# Reading a nanobody interface with a sulfur carrier protein

The target is the molybdopterin synthase sulfur carrier subunit from an unclassified alphaproteobacterium: MNITIQFYGAFRKLGSSQRITCESPSSIAQIKSVLSSILGEGHKALIKDSVMANDTDILPNDYILMKDCTLSILPPVCGG

The starting binder is a nanobody: EVQLVESGGGLVQAGGSLRLSCVASGITYSLEDMAWYRQPPGNERDWVATILGLKTFYADSVKGRFTVSRDNAKNTLYLQMNSLEPEDTATYYCWDLDHMIWGQGTLVTVSS

The site spans the target's Tyr8 to Lys13, Ala53 to Ile58, and Ser72 through the C-terminal tail. Numbering is sequential along each chain, not by an antibody scheme. All structures and binding effects here are computed estimates, untested by experiment.

Each round edits the binder and compares the result with the current lead, initially the starting design.

## Contacts across the three CDR loops

Problem 1. The edits are p.Lys55Ile and p.Trp95Phe. Lys55 (CDR2) hydrogen-bonds to target Gln6 and Ser72, and Trp95 (CDR3) rests against target Val77 and Cys78. Should this variant bind worse than the current lead?

Solution. Yes, it is predicted to be far worse, and no reliable complex emerges. Losing a hydrogen-bond donor or shrinking the ring could each be responsible.

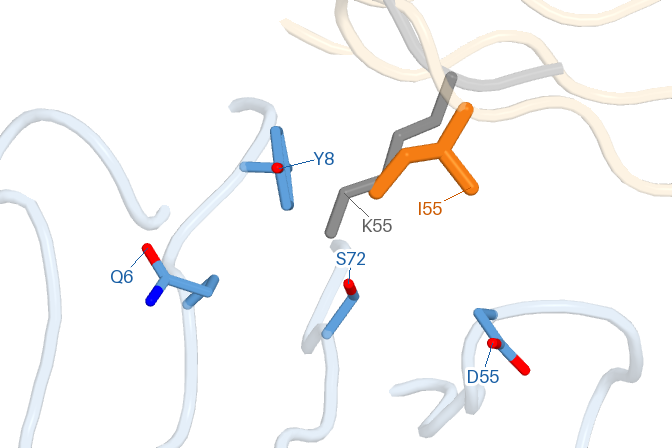
The p.Lys55Ile edit, old side chain gray and new orange, with target Gln6, Tyr8, Asp55 and Ser72 in blue. The close-ups each come from a single predicted structure, whose polar contacts are dashed; the text goes by what most predictions agree on, which may be fewer bonds.

Problem 2. Asp33 (CDR1) touches target Tyr8 and Gly9, hydrogen-bonds to Gly9's backbone and forms a salt bridge with Arg12. Tighter or looser binding after p.Asp33Asn?

Solution. Much looser, by prediction, with no dependable pose. Asparagine has a similar shape but no charge, so the salt bridge probably matters.

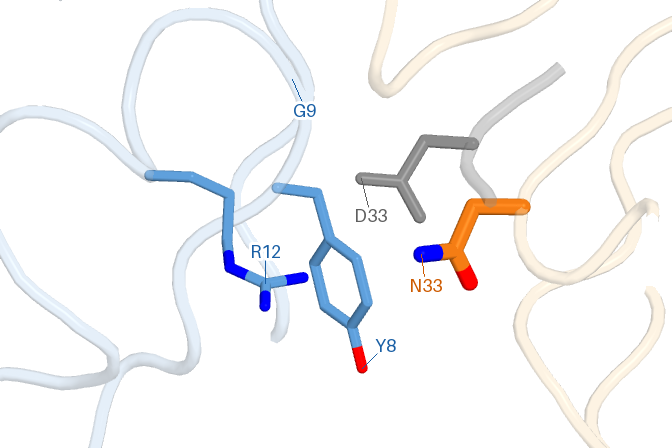
The p.Asp33Asn edit beside target Tyr8, Gly9 and Arg12.

Problem 3. Now p.Asp33Ile alters that same position, while p.Phe57His replaces a CDR2 ring lying on target Ala53, Asp55 and Thr56. Which way does affinity shift?

Solution. Predicted affinity drops sharply, and the pose is uncertain. Isoleucine cannot pair with arginine and histidine is more polar than phenylalanine, but their effects are inseparable here.

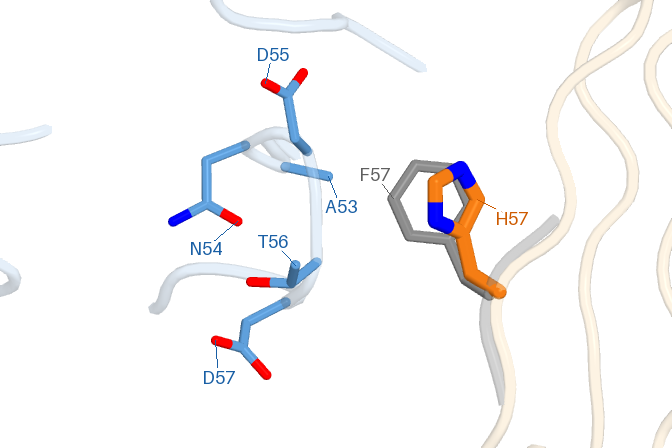
The p.Phe57His edit, laid onto the earlier design's pose, near target Ala53 through Asp57.

Problem 4. In CDR3, Leu97 touches target Leu74 and Pro75 and shares a backbone hydrogen bond with Ala10, while Asp98 touches target Gly9. True or false: p.Leu97Val with p.Asp98Glu would outperform the current lead.

Solution. False, it is expected to underperform. Both edits look conservative, but without a trustworthy pose, contacts offer no explanation.

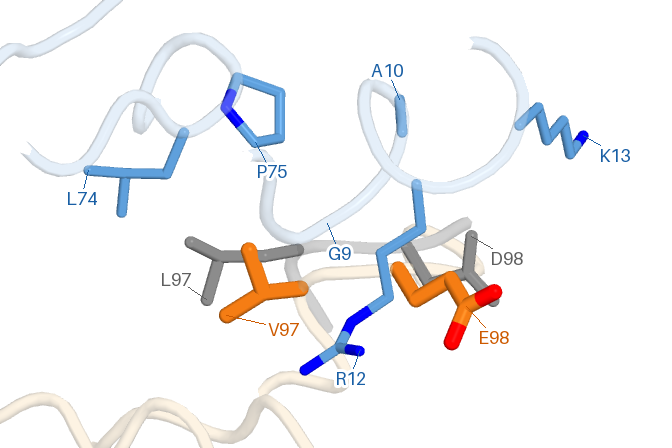
The p.Leu97Val and p.Asp98Glu edits amid target Gly9, Ala10, Arg12, Lys13, Leu74 and Pro75.

## The CDR2 and CDR3 surfaces

Problem 5. Thr50 (CDR2) has no consistent target contact, and Leu97 sits on target Leu74 and Pro75. What happens with p.Thr50Ile and p.Leu97Tyr?

Solution. Predicted binding improves, and both edits carry forward. Ile50 grazes target Ile58. Tyr97 keeps leucine's contacts, including the backbone bond, and reaches target Val77. Either may help by covering nonpolar surface.

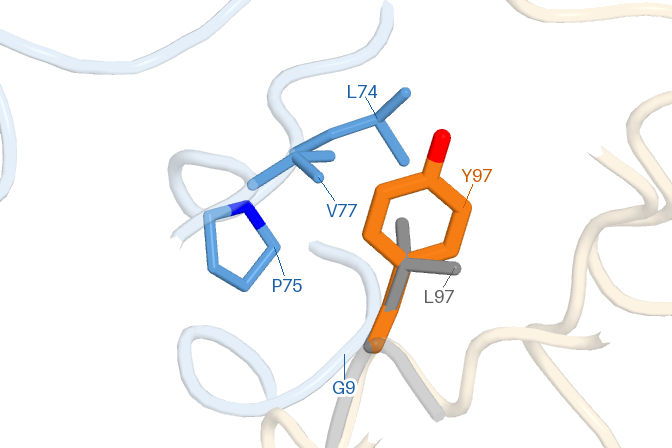
The p.Leu97Tyr edit with target Gly9, Leu74, Pro75 and Val77.

Problem 6. Asp98 touches only target Gly9. True or false: p.Asp98Tyr would favor binding.

Solution. True in the model, and the edit joins the current lead. Tyr98 lies against target Gly9, Arg12 and Lys13, and binder Met100 gains target Ala10. An aromatic ring plausibly suits these long, basic side chains by packing along them.

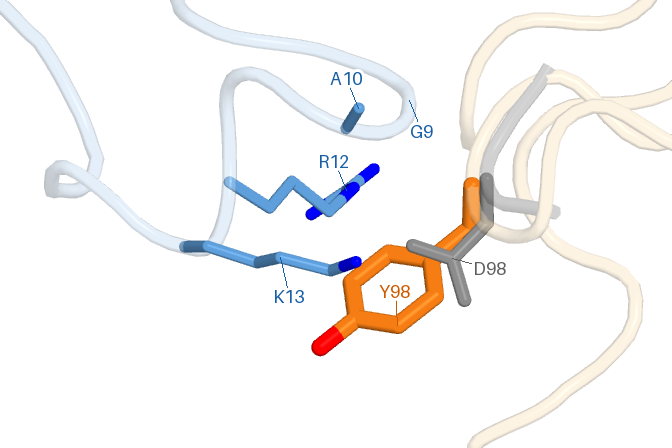
The p.Asp98Tyr edit with target Gly9, Ala10, Arg12 and Lys13.

Problem 7. Met100 (CDR3) contacts target Ala10, Pro75 and Pro76. Should p.Met100Val bind worse than the current lead?

Solution. Yes, the prediction is worse. Val100 only brushes target Ala10 and Cys78, and seems too short to reach the prolines.

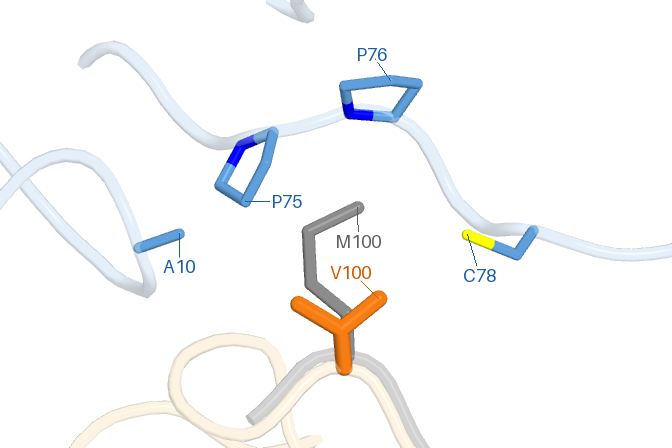
The p.Met100Val edit near target Ala10, Pro75, Pro76 and Cys78.

Problem 8. Phe57 rests on target Ala53 and Thr56, and Tyr98 on target Gly9, Arg12 and Lys13. Tighter or looser after p.Phe57Gln and p.Tyr98Asp?

Solution. Far looser, as modeled. Gln57 touches only target Asp55, and Asp98 only target Gly9. Reversing round 6 likely costs something, though glutamine's share is unknown.

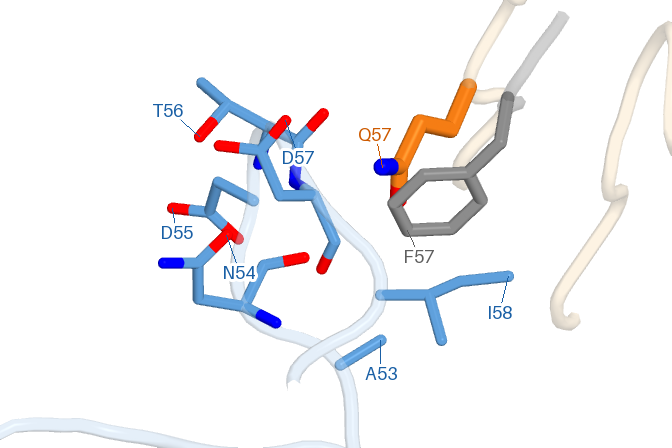
The p.Phe57Gln edit alongside target Ala53 through Ile58.

Problem 9. Ile50 lightly touches target Ile58. Predict how p.Ile50Val shifts affinity.

Solution. Computed affinity falls. Valine, one carbon shorter, loses steady contact, suggesting that even this light touch contributes.

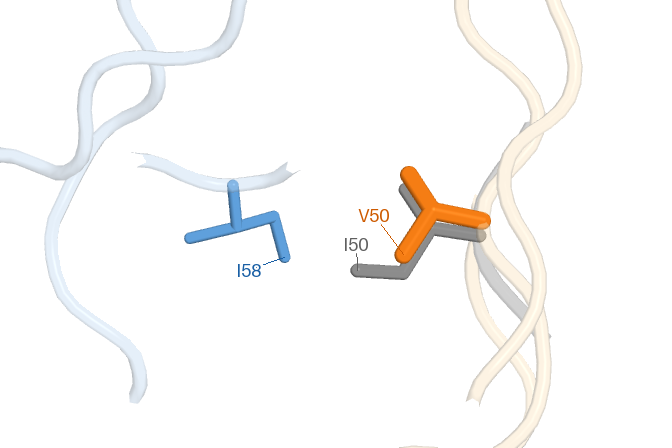
The p.Ile50Val edit opposite target Ile58.

Problem 10. Phe57 covers target Ala53 and Thr56, while Tyr98 spans target Gly9, Arg12 and Lys13. True or false: p.Phe57Thr with p.Tyr98Ile would outperform the current lead.

Solution. False, it is predicted to fall far short. Thr57 retains only target Thr56, Ile98 only target Gly9, and binder Lys55 loses its hydrogen bonds. Smaller side chains apparently cover too little, although neither edit is isolated.

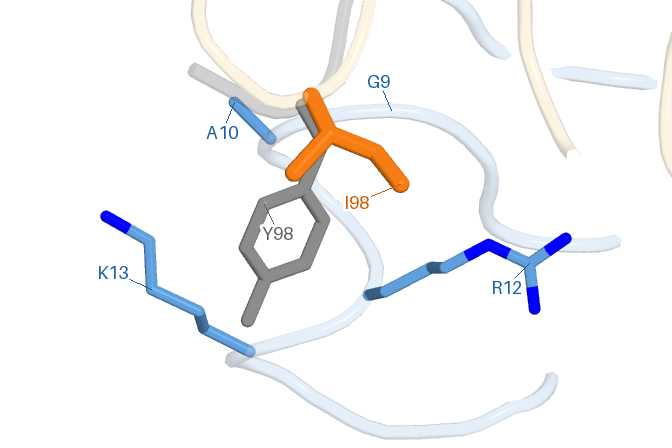
The p.Tyr98Ile edit with target Gly9, Ala10, Arg12 and Lys13.

## Around target Tyr8 and Leu74

Problem 11. Leu52 (CDR2) nestles against target Tyr8 and Leu74. What happens to binding with p.Leu52Ile?

Solution. Binding is expected to improve, so this becomes the current lead. Ile52 keeps both partners. Binder Phe57 gains target Asp57 and Ile58, while binder Lys55 trades its bonds to target Gln6 and Ser72 for contact with target Asp55. The different branching may reseat CDR2.

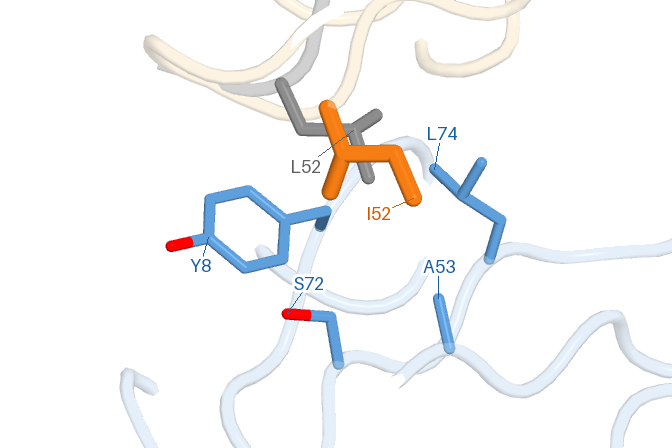
The p.Leu52Ile edit among target Tyr8, Ala53, Ser72 and Leu74.

Problem 12. Binder Lys55 now forms a salt bridge with target Asp55, and Met100 touches target Ala10 and Pro75. True or false: p.Lys55Tyr with p.Met100Glu would favor binding.

Solution. False, the pair is predicted to disfavor it. Tyr55 touches target Asp55 without the charge pairing, and Glu100 keeps target Ala10 but loses Pro75. Either loss could account for this.

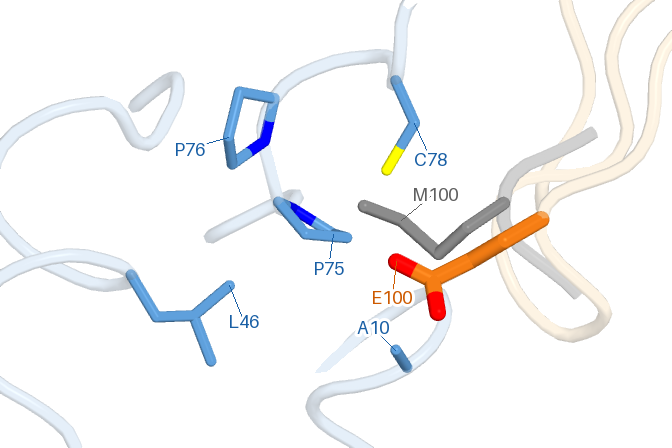
The p.Met100Glu edit near target Ala10, Leu46, Pro75, Pro76 and Cys78.

Problem 13. Ile52 sits against target Tyr8 and Leu74. Should p.Ile52Tyr bind worse than the current lead?

Solution. Yes, modeled binding is worse. Tyr52 adds target Ser72, but binder Lys55 slips off target Asp55, and binder Phe57 off target Ala53 and Asp57. The bulky ring probably displaces its neighbors.

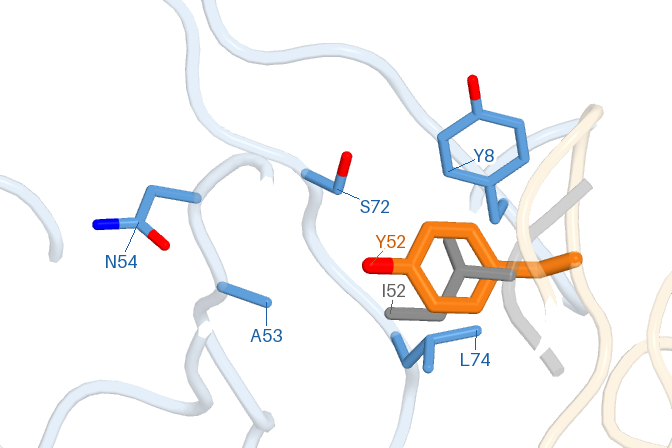
The p.Ile52Tyr edit among target Tyr8, Ala53, Asn54, Ser72 and Leu74.

Problem 14. Asp33 touches target Tyr8, bonds to Gly9's backbone and pairs with Arg12. Tighter or looser after p.Asp33Pro?

Solution. The prediction is much looser. Pro33 packs against target Tyr8, Gly9 and Leu74, but both polar interactions vanish, and packing apparently cannot replace them.

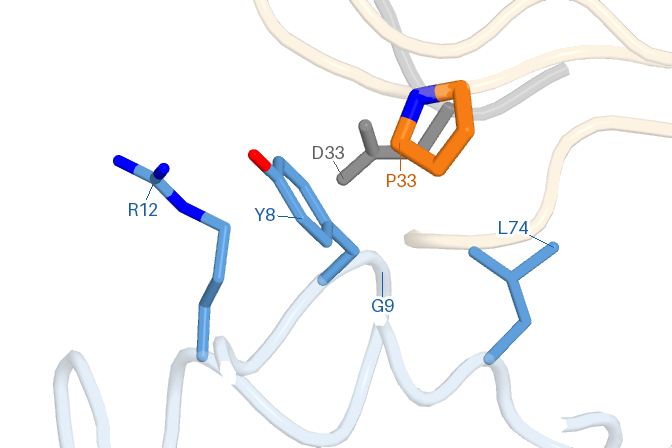
The p.Asp33Pro edit with target Tyr8, Gly9, Arg12 and Leu74.

Problem 15. With Asp33 still engaging target Tyr8, Gly9 and Arg12, p.Asp33Asn is tried on the current lead. Which way does affinity move?

Solution. Predicted affinity declines. This time a pose holds: Asn33 preserves the packing and the hydrogen bond to target Gly9, but not the salt bridge. That points to a role for the charge itself.

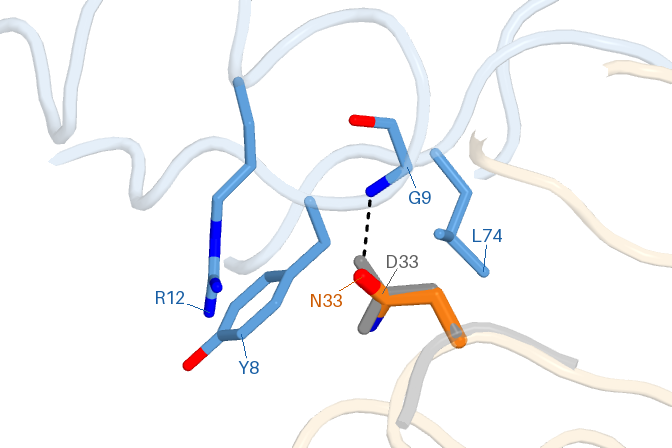
The p.Asp33Asn edit with target Tyr8, Gly9, Arg12 and Leu74.

Problem 16. Tyr97 covers target Leu74, Pro75 and Val77, with its backbone bonded to Ala10. True or false: p.Tyr97Phe would outperform the current lead.

Solution. False, it underperforms in the prediction. Phe97 keeps all those contacts, so they do not explain the hydroxyl's apparent value. Elsewhere, binder Lys55 and Phe57 leave target Asp55, and the lysine returns to target Gln6 and Ser72.

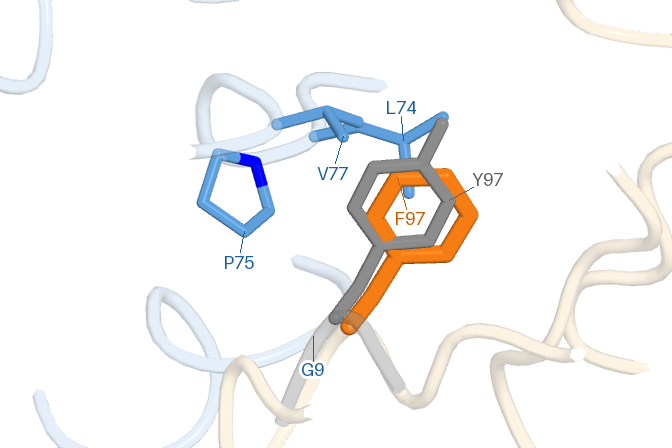
The p.Tyr97Phe edit with target Gly9, Leu74, Pro75 and Val77.

Problem 17. Ile52 contacts target Tyr8 and Leu74. What happens with p.Ile52Ser?

Solution. Computed binding deteriorates. Ser52 keeps only target Leu74. Binder Glu32 also loses a salt bridge with target Arg12, and binder Tyr97 loses target Val77. A small polar residue likely underfills this nonpolar spot.

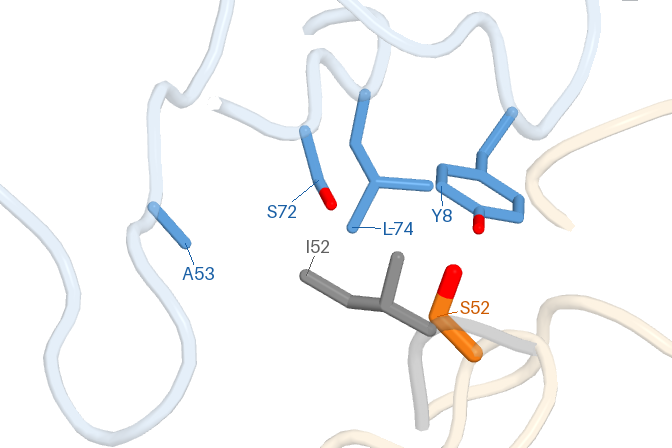
The p.Ile52Ser edit among target Tyr8, Ala53, Ser72 and Leu74.

Problem 18. Tyr97 lies across target Leu74, Pro75 and Val77. True or false: p.Tyr97Glu would favor binding.

Solution. False, it is predicted to disfavor binding strongly. Glu97 retains the backbone bond to target Ala10 but packs only against Pro75. A carboxylate is probably a poor match for this hydrophobic patch.

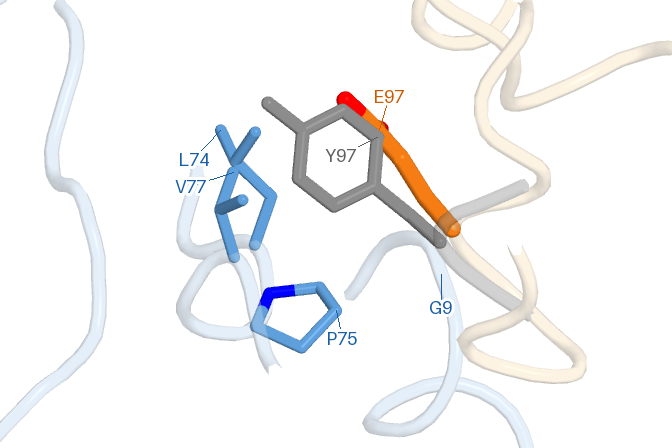
The p.Tyr97Glu edit with target Gly9, Leu74, Pro75 and Val77.

## The interface as a whole

The best design overall comes from round 11 and carries p.Thr50Ile, p.Leu52Ile, p.Leu97Tyr and p.Asp98Tyr. It has a confidently modeled interface and is predicted to bind far better than the start.

Its sequence is: EVQLVESGGGLVQAGGSLRLSCVASGITYSLEDMAWYRQPPGNERDWVAIIIGLKTFYADSVKGRFTVSRDNAKNTLYLQMNSLEPEDTATYYCWDYYHMIWGQGTLVTVSS

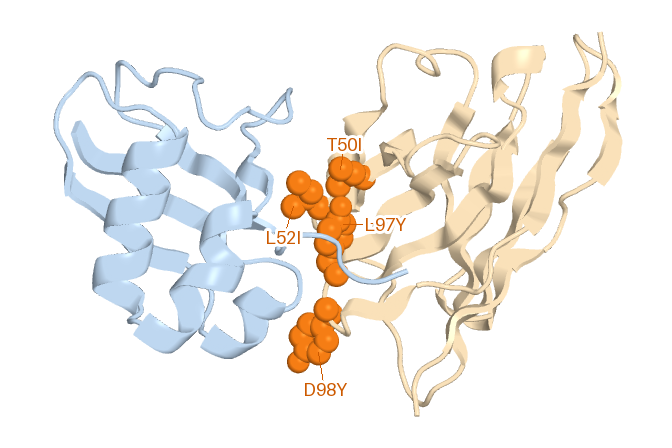
The final complex, target pale blue and binder pale orange, with side chains that differ from the start as orange spheres.

The predictions favor aspartate at binder position 33, bonded to target Gly9 and paired with target Arg12, which binder Glu32 also engages. In CDR3 they favor Tyr97 across the target's Leu74, Pro75 and Val77, Tyr98 along its Arg12 and Lys13, and a long nonpolar Met100 reaching its Ala10 and Pro75.

In CDR2 they favor isoleucine at 52, against target Tyr8 and Leu74, and at 50, near target Ile58. Binder Lys55, Phe57 and Trp95 appear worth keeping, though each was changed only alongside another edit. The binder's framework residues Tyr37 and Trp102 meet the target's tail and Trp47 meets target Ile58, but none was varied.

The models argue against removing the charge at binder position 33, placing glutamate at 97, shortening 50 or 100, or making 52 either bulky or small and polar.